Target, a LuxR-family transcriptional regulator from Spirosoma (possibly a single domain): MQPDLSILSLQQKDIMRLLAKGLTDAAIATRLSLSVAVVLAHKQQMVDKLGLTDMAELTRISANVYL

Starting binder, a 126-residue nanobody: DVQLVESGGGLVQAGGSLRVSCAASGRTFSIVLMGWFRQAPGKEREFVAAIVGPGGTTYYADSVKGRFTISRDSAKNTVYLQMNSLKPEDTAVYYCAAIRLPSGSSSYDLIVEDYWGQGTQVTVSS

Structure prediction before any mutation:
């Protein structure tokens, strides 16, 4: 159960690391100098790329990968 | 490119309702997200609502949850924002936004393309 992170962009990996740390979408947007909408768009693309069902699974997998 | 045209703004009394719409044209098939932001005079532009992905998952700012509803007519590439129980604090210019992300290549950081309409004024009188 190891996701293939090579299919993610550098910015998407940054978002994944911040999700693992428990940051909200608003906090991620502030940290990365992005709008919340851009963060949401990236999260949806990551869900699609990794074959996940929803954003909660993305957060859970992010924690598993990065602790 | 993508062009966004907002419509439906206006003046409404507190407690009233208003529906704004945003039609997208151009290279719309790769849009991942459409949504709404608003900006009141002297304040920063703030997120209001978005509809994301082919499944149409919706997101709302806390300040509008339960009062505003975003919806999409995919055949017309149009999103709507139904605004109910309006308050004077909702007075702002409402901007439609659309986001395209590159498809296919996952190894490159490609430029995120965000598109903005010119905005539509919503004024809520007390």
């Amino acid at each position: 159960m190891q996701p293939d992170l090579s299919i993610l962009s550098l910015q998407q990996k940054d978002i994944m690391r911040l999700l693992a740390k428990g940051l909200t979408d608003a906090a991620i947007a502030t940290r990365l100098s992005l709008s919340v909408a851009v963060v949401l768009a990236h999260k949806q693309q990551m869900v699609d790329k990794l074959g996940l069902t929803d954003m909660a699974e993305l957060t859970r997998i992010s924690a598993n990968v990065y602790l | 490119d993508v062009q966004l045209v907002e419509s439906g703004g206006g003046l409404v009394q507190a407690g009233g309702s208003l529906r704004v719409s945003c039609a997208a044209s151009g290279r719309t098939f790769s849009i991942v997200l459409m949504g709404w932001f608003r900006q009141a005079p002297g304040k920063e532009r703030e997120f209001v609502a978005a509809i994301v992905g082919p499944g149409g998952t919706t997101y709302y700012a806390d300040s509008v949850k339960g009062r505003f509803t975003i919806s999409r007519d995919s055949a017309k590439n149009t999103v709507y924002l139904q605004m109910n129980s309006l308050k004077p604090e909702d007075t702002a210019v409402y901007y439609c936004a659309a986001i395209r992300l590159p498809s296919g290549s996952s190894s490159y950081d490609l430029i995120v393309e965000d598109y903005w309409g010119q905005g539509t004024q919503v004024t809520v009188s007390s």

The site was a mostly helical surface, where the target's small A37, V38 and A41 sat alongside nonpolar L40 and M55 and polar H42, Q44 and Q45. The starting binder met it with all three CDR loops and framework residue F37. Numbering is sequential along each chain, with no antibody scheme. No experiment backs the structures or binding outcomes here; all are predictions.

The V32I/G55K/Y59H/L110I design looked like a better binder than the start in the prediction. In CDR1, I32 kept valine's contacts with target A41 and Q44, and its extra carbon reached Q45. In CDR2, K55 hydrogen-bonded to the backbone of target T53, where glycine had made no lasting contact, while H59 lay against target L40 and M55 as tyrosine had. I110 in CDR3 grazed target S9, and framework F47 gained target V36. No replacement could be credited alone, and all four were carried forward in the current lead.

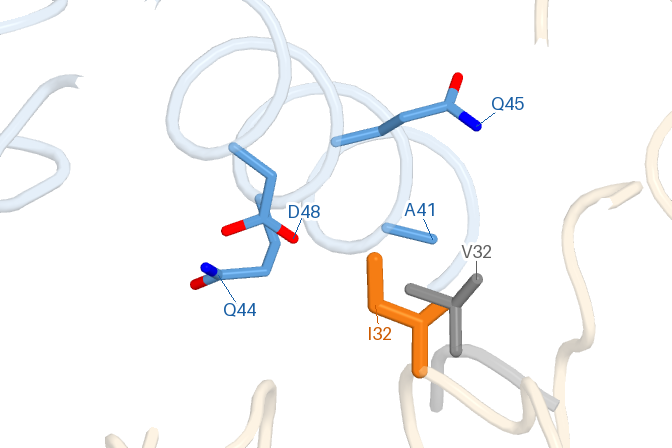
V32I beside target A41, Q44, Q45 and D48, with the old side chain in gray, the new one in orange and target residues in blue. Throughout, dashed lines are the polar contacts of just the one model drawn; the discussion ignores those that don't recur across predictions.

Provided L33I/S105R was present, the binder's hold was predicted to loosen greatly. L33 in CDR1 had rested against target A37 and L40, while S105 in CDR3 had only brushed target K49. The variant could not be placed reliably. Branching closer to the backbone at 33, or a positive charge near the target's lysine, may have been responsible.

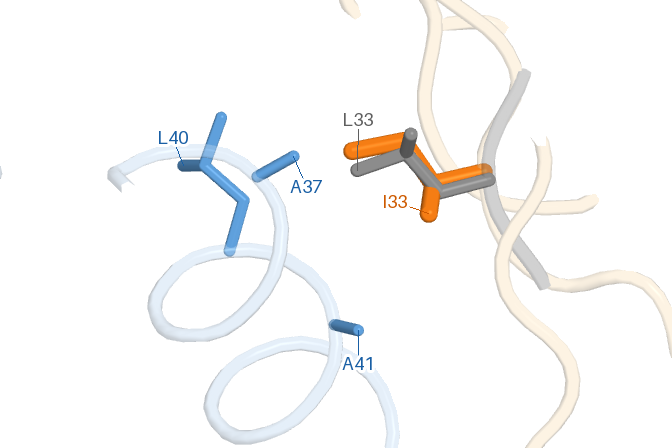
L33I with target A37, L40 and A41.

According to the structural model, L33P/G53A/L101D/D109P sharply decreased binding. No dependable complex emerged. The design gave up two leucines, L33 against target A37 and L40 and the CDR3 residue L101 against target A41 and Q45. Its new prolines could also have distorted the loops.

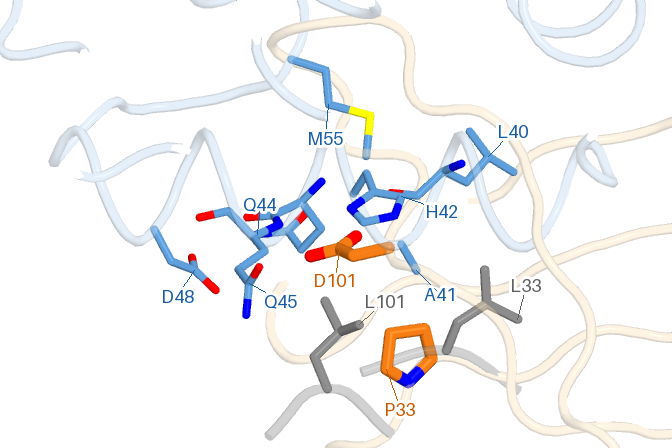
L101D and L33P, laid onto the earlier design's pose, near target L40, A41, Q44 and Q45.

Per the model, G53K/L101Y probably lowered affinity a great deal. G53 in CDR2 had skimmed target Q44, and L101 had covered target A41 and Q45. Both became much larger, which suggested crowding, although the binding geometry was too uncertain to show it.

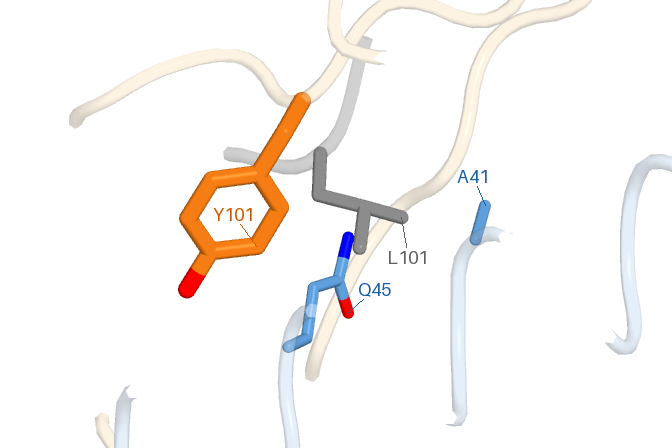
L101Y with target A41 and Q45.

With I32M/V52I/K55R/S105Y installed, the binder was predicted to be far inferior. M32 kept target A41 and Q44 but lost Q45, perhaps because flexible methionine filled the space differently from isoleucine. In CDR2, I52 added target L40 to its Q44 contact, and R55 preserved the bond to target T53. Y105 lost serine's light touch on target K49. These modest differences did not fully explain so large a drop.

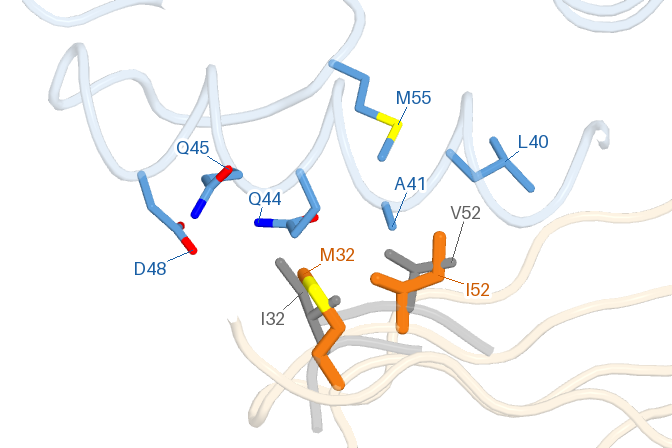
I32M and V52I near target L40, A41, Q44 and Q45.

The L101D/S105D/S106G/D109T design looked neither better nor worse than the current lead in predicted binding. D101 traded leucine's nonpolar contacts for a hydrogen bond to target Q45, which T109 also grazed, while positions 105 and 106 lost their faint contacts. The binder shifted: Y108 met target K49, I111 met target A41 and H42, and I32 left A41. The gains apparently offset the losses, and the lead was unchanged.

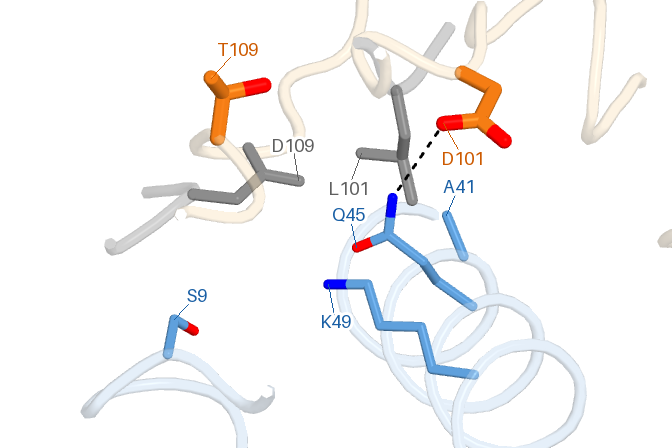
L101D and D109T with target S9, A41, Q45 and K49.

Provided L33F/G53L/S106N/D109E was present, a much looser hold was expected. The model found no trustworthy placement. Added bulk at 33, beside target A37 and L40, and at 53, beside target Q44, was a plausible cause. The two CDR3 positions had contributed little direct contact.

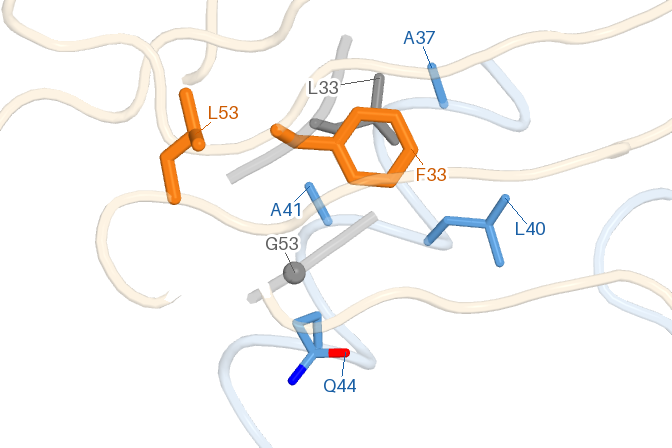
L33F and G53L with target A37, L40, A41 and Q44.

According to the structural model, L33F/V52I/P102G/S105N decreased binding. F33 retained target A37 and L40, and I52 reached L40 as well as Q44, while G102 and N105 lost weak contacts in CDR3. The binder settled differently, with F37 on target V36, T57 against target Q44 and H59 hydrogen-bonded to Q44. I32, however, came away from target A41, Q44 and Q45, a loss that may have outweighed the gains.

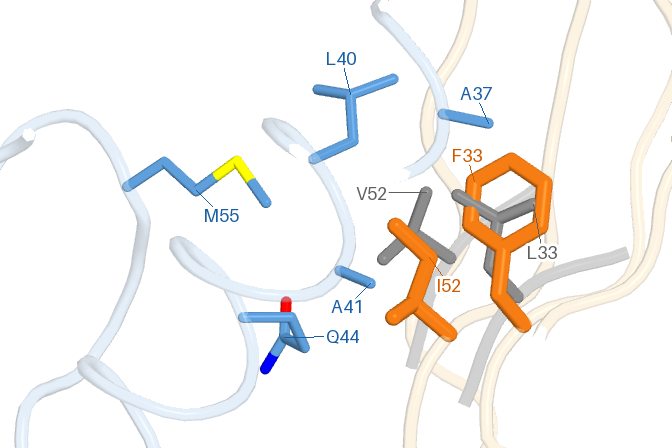
L33F and V52I near target A37, L40, Q44 and M55.

Per the model, L33I/D109L probably lowered affinity steeply. The complex was again unresolved. D109 had no stable contact to lose, and both designs containing L33I had now behaved alike. This suggested that leucine's shape mattered against target A37 and L40, though L33I was never tested alone.

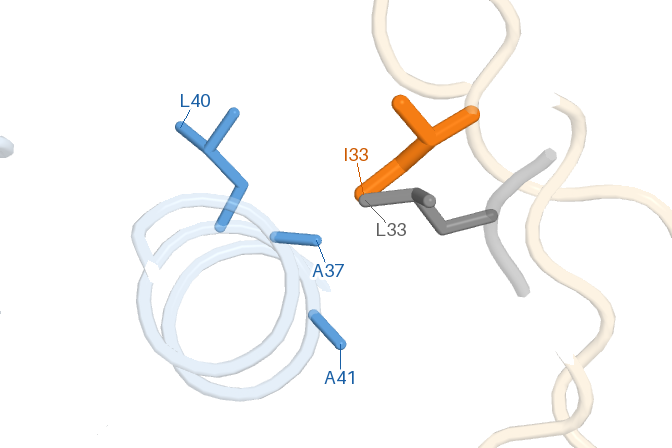
L33I beside target A37, L40 and A41.

With T57S/Y108N installed, the binder was predicted to be superior. The smaller S57 in CDR2 lightly met target Q44, while position 108 in CDR3 had no consistent contact as either tyrosine or asparagine. The contacts offered little explanation for the gain. Both replacements joined the current lead.

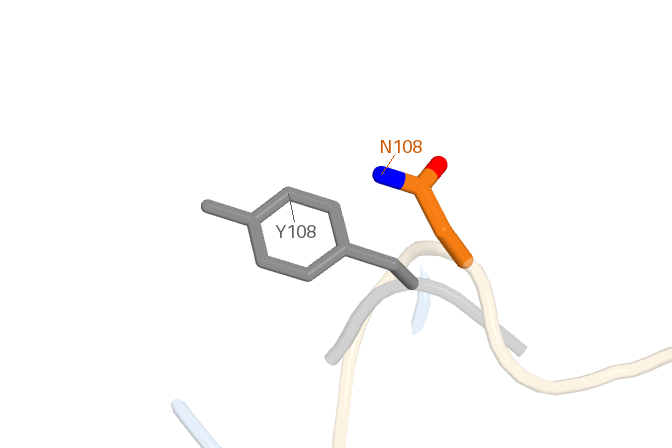
Y108N, with no target residue close enough to be drawn.

The P102V/D114I design looked like a better binder than the current lead in the prediction. V102 gave up proline's slight contact with target Q45, and I114 brought a nonpolar side chain to the edge of target V38. Elsewhere in CDR3, N108 gained a hydrogen bond to the backbone of target S6, and I110 settled against target H42. The benefit may therefore have come indirectly, through a better-seated loop. Both replacements were kept.

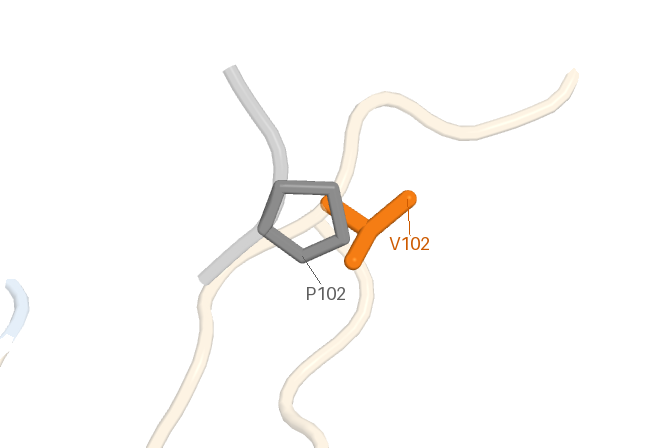
P102V, with no target residue near enough to be shown.

Provided L33V/G53L/K55Y/I114V was present, the hold was predicted to loosen. V33 contacted target A37, L40 and A41, V114 still brushed target V38, and N108 gained target I7. However, Y55 lost the hydrogen bond to target T53, L53 left target Q44, and I99 in CDR3 left V38. Tyrosine probably could not reproduce the way lysine or arginine reached that backbone.

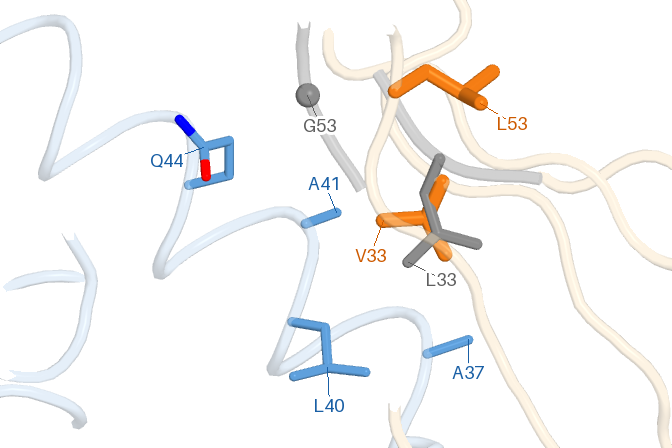
L33V and G53L with target A37, L40, A41 and Q44.

According to the structural model, L101Y/N108S greatly decreased binding. L101 had spanned target A41, H42 and Q45, whereas Y101 kept only Q45. The shorter S108 lost the bond to target S6, and I110 parted from H42. As with the earlier L101Y design, a rigid ring seemed a poor fit, but either replacement could have contributed.

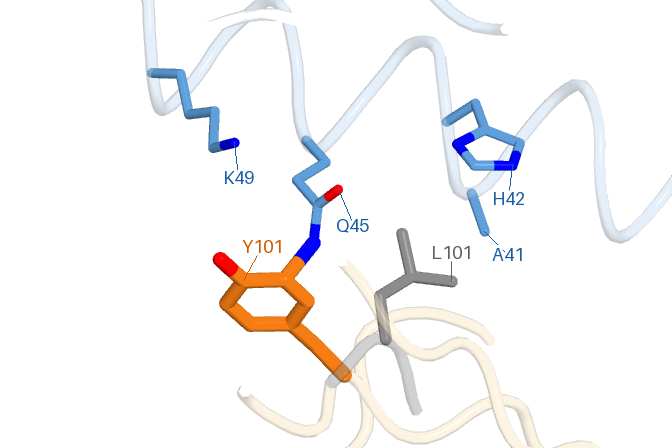
L101Y with target A41, H42, Q45 and K49.

Per the model, I32T/G53R probably lowered affinity substantially. The smaller, more polar T32 retained target A41 and Q44 but lost Q45. Despite its length, R53 only grazed target Q44, as glycine had. A new contact between the binder's P54 and that glutamine evidently did not compensate.

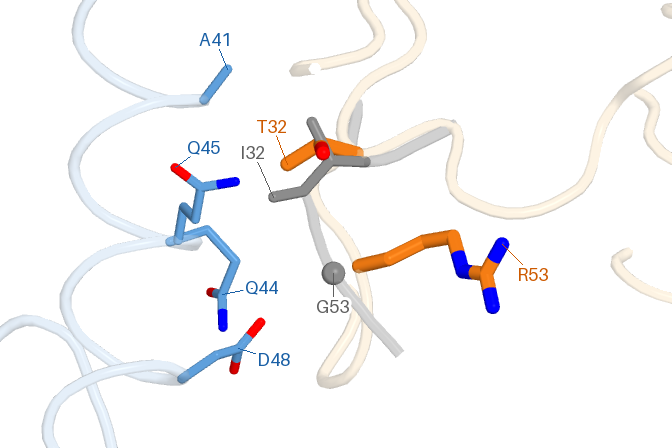
I32T and G53R with target A41, Q44, Q45 and D48.

With I32V/I110Y installed, the binder was predicted to be much inferior. Returning to valine at 32 removed the contact with target Q45. Y110 lay against target Q45 and K49 instead of S9 and H42, suggesting that the ring did not fit isoleucine's spot. N108 gained target I7 and I114 pressed closer to target V38, without rescuing the design.

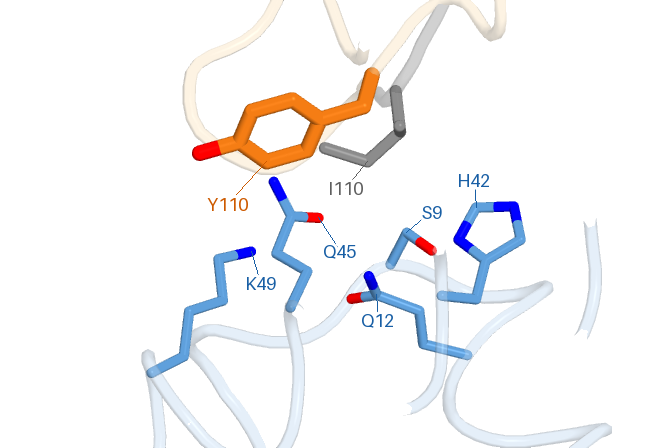
I110Y with target S9, Q12, H42, Q45 and K49.

The I32V/P54I/V112I/I114L design looked far worse than the current lead in predicted binding. V32 kept only target Q44, which I54 no longer touched. In CDR3, I112 contacted target H42 in place of V38, and L114 skimmed target S35 and V38. L101 lost target A41, and I110 moved from H42 to target Q45. Though chemically mild, the replacements appeared to disturb the close fit around A41.

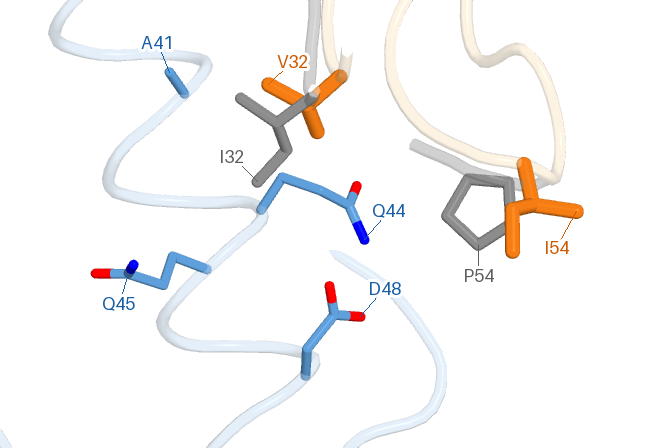
I32V and P54I with target A41, Q44, Q45 and D48.

Provided I32S/G53R/N108Y/I110N was present, the hold was expected to weaken severely. Small, polar S32 kept just a trace of contact with target A41, which I99 lost altogether, and R53 again only brushed target Q44. Y108 exchanged the bond to target S6 for glancing contacts with target S9 and L10. N110 stayed on target H42 and hydrogen-bonded to target Q45, but that apparently could not repay the lost nonpolar packing.

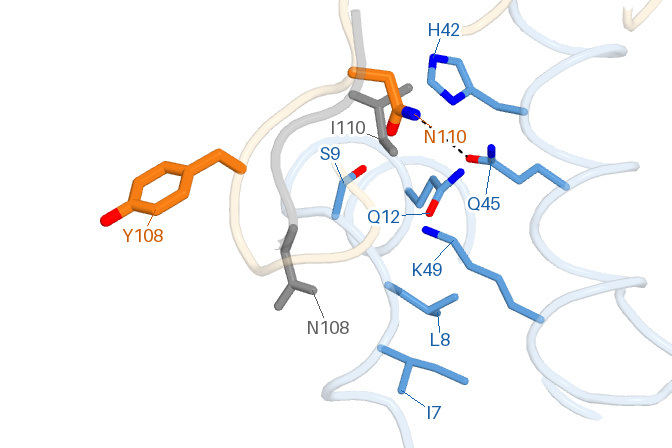
I110N and N108Y near target I7, S9, H42 and Q45.

According to the structural model, V52D/N108P strongly decreased binding. No reliable arrangement was found. Aspartate placed a charge where V52 had lain against target Q44 and M55, and proline lacked a donor for the hydrogen bond to target S6. Either could have been costly.

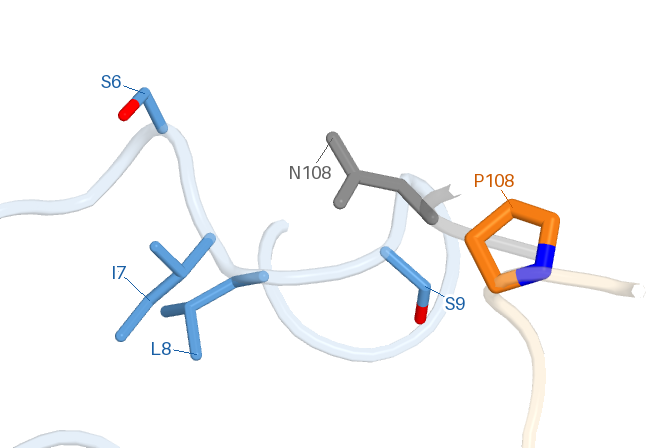
N108P with target S6, I7, L8 and S9.

The best design overall carried V32I/G55K/T57S/Y59H/P102V/Y108N/L110I/D114I. It was predicted to bind far better than the start, with a confidently modelled interface.

Final binder: DVQLVESGGGLVQAGGSLRVSCAASGRTFSIILMGWFRQAPGKEREFVAAIVGPKGSTHYADSVKGRFTISRDSAKNTVYLQMNSLKPEDTAVYYCAAIRLVSGSSSNDIIVEIYWGQGTQVTVSS

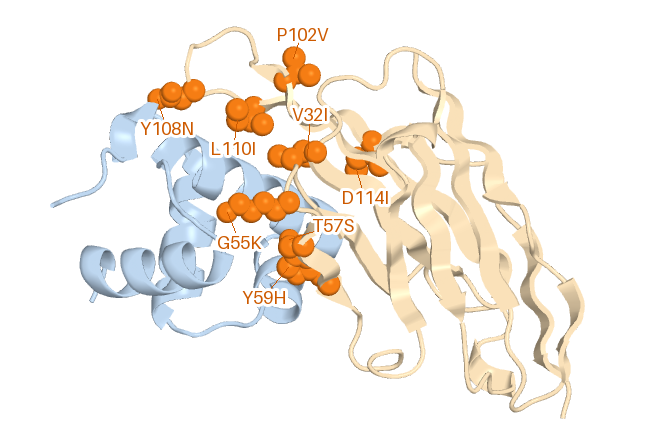
The whole final complex, with the target in pale blue, the binder in pale orange and side chains that differ from the start as orange spheres.

The predictions favored medium-sized aliphatic side chains over the target's A37, V38, L40 and A41, whose nonpolar surfaces reward close packing. The binder's I32, L33, I99 and L101 formed this core, supported by V52 on target Q44 and M55, I110 on target S9 and H42, and V112 on target V38. Framework F37 and F47 and CDR2 residue H59 extended the cover around target V36, A37 and L40. At the edges, the preferred design used hydrogen-bond donors, with K55 reaching the backbone of target T53 and N108 that of target S6.

The predictions also favored keeping isoleucine at binder position 32, where no alternative reached target Q45, along with leucine at 33, valine at 52 and glycine at 53. Every design that replaced one of these in the lead fared worse, as did those with tyrosine at 101 or 110. Aspartate at 101 was tolerated in one design, with a shifted binder and no predicted gain. Because replacements always came in groups, these preferences remained inferences. Overall, they argued against rings, prolines or charges in place of well-fitted aliphatic residues, and against assuming that similar nonpolar side chains were interchangeable.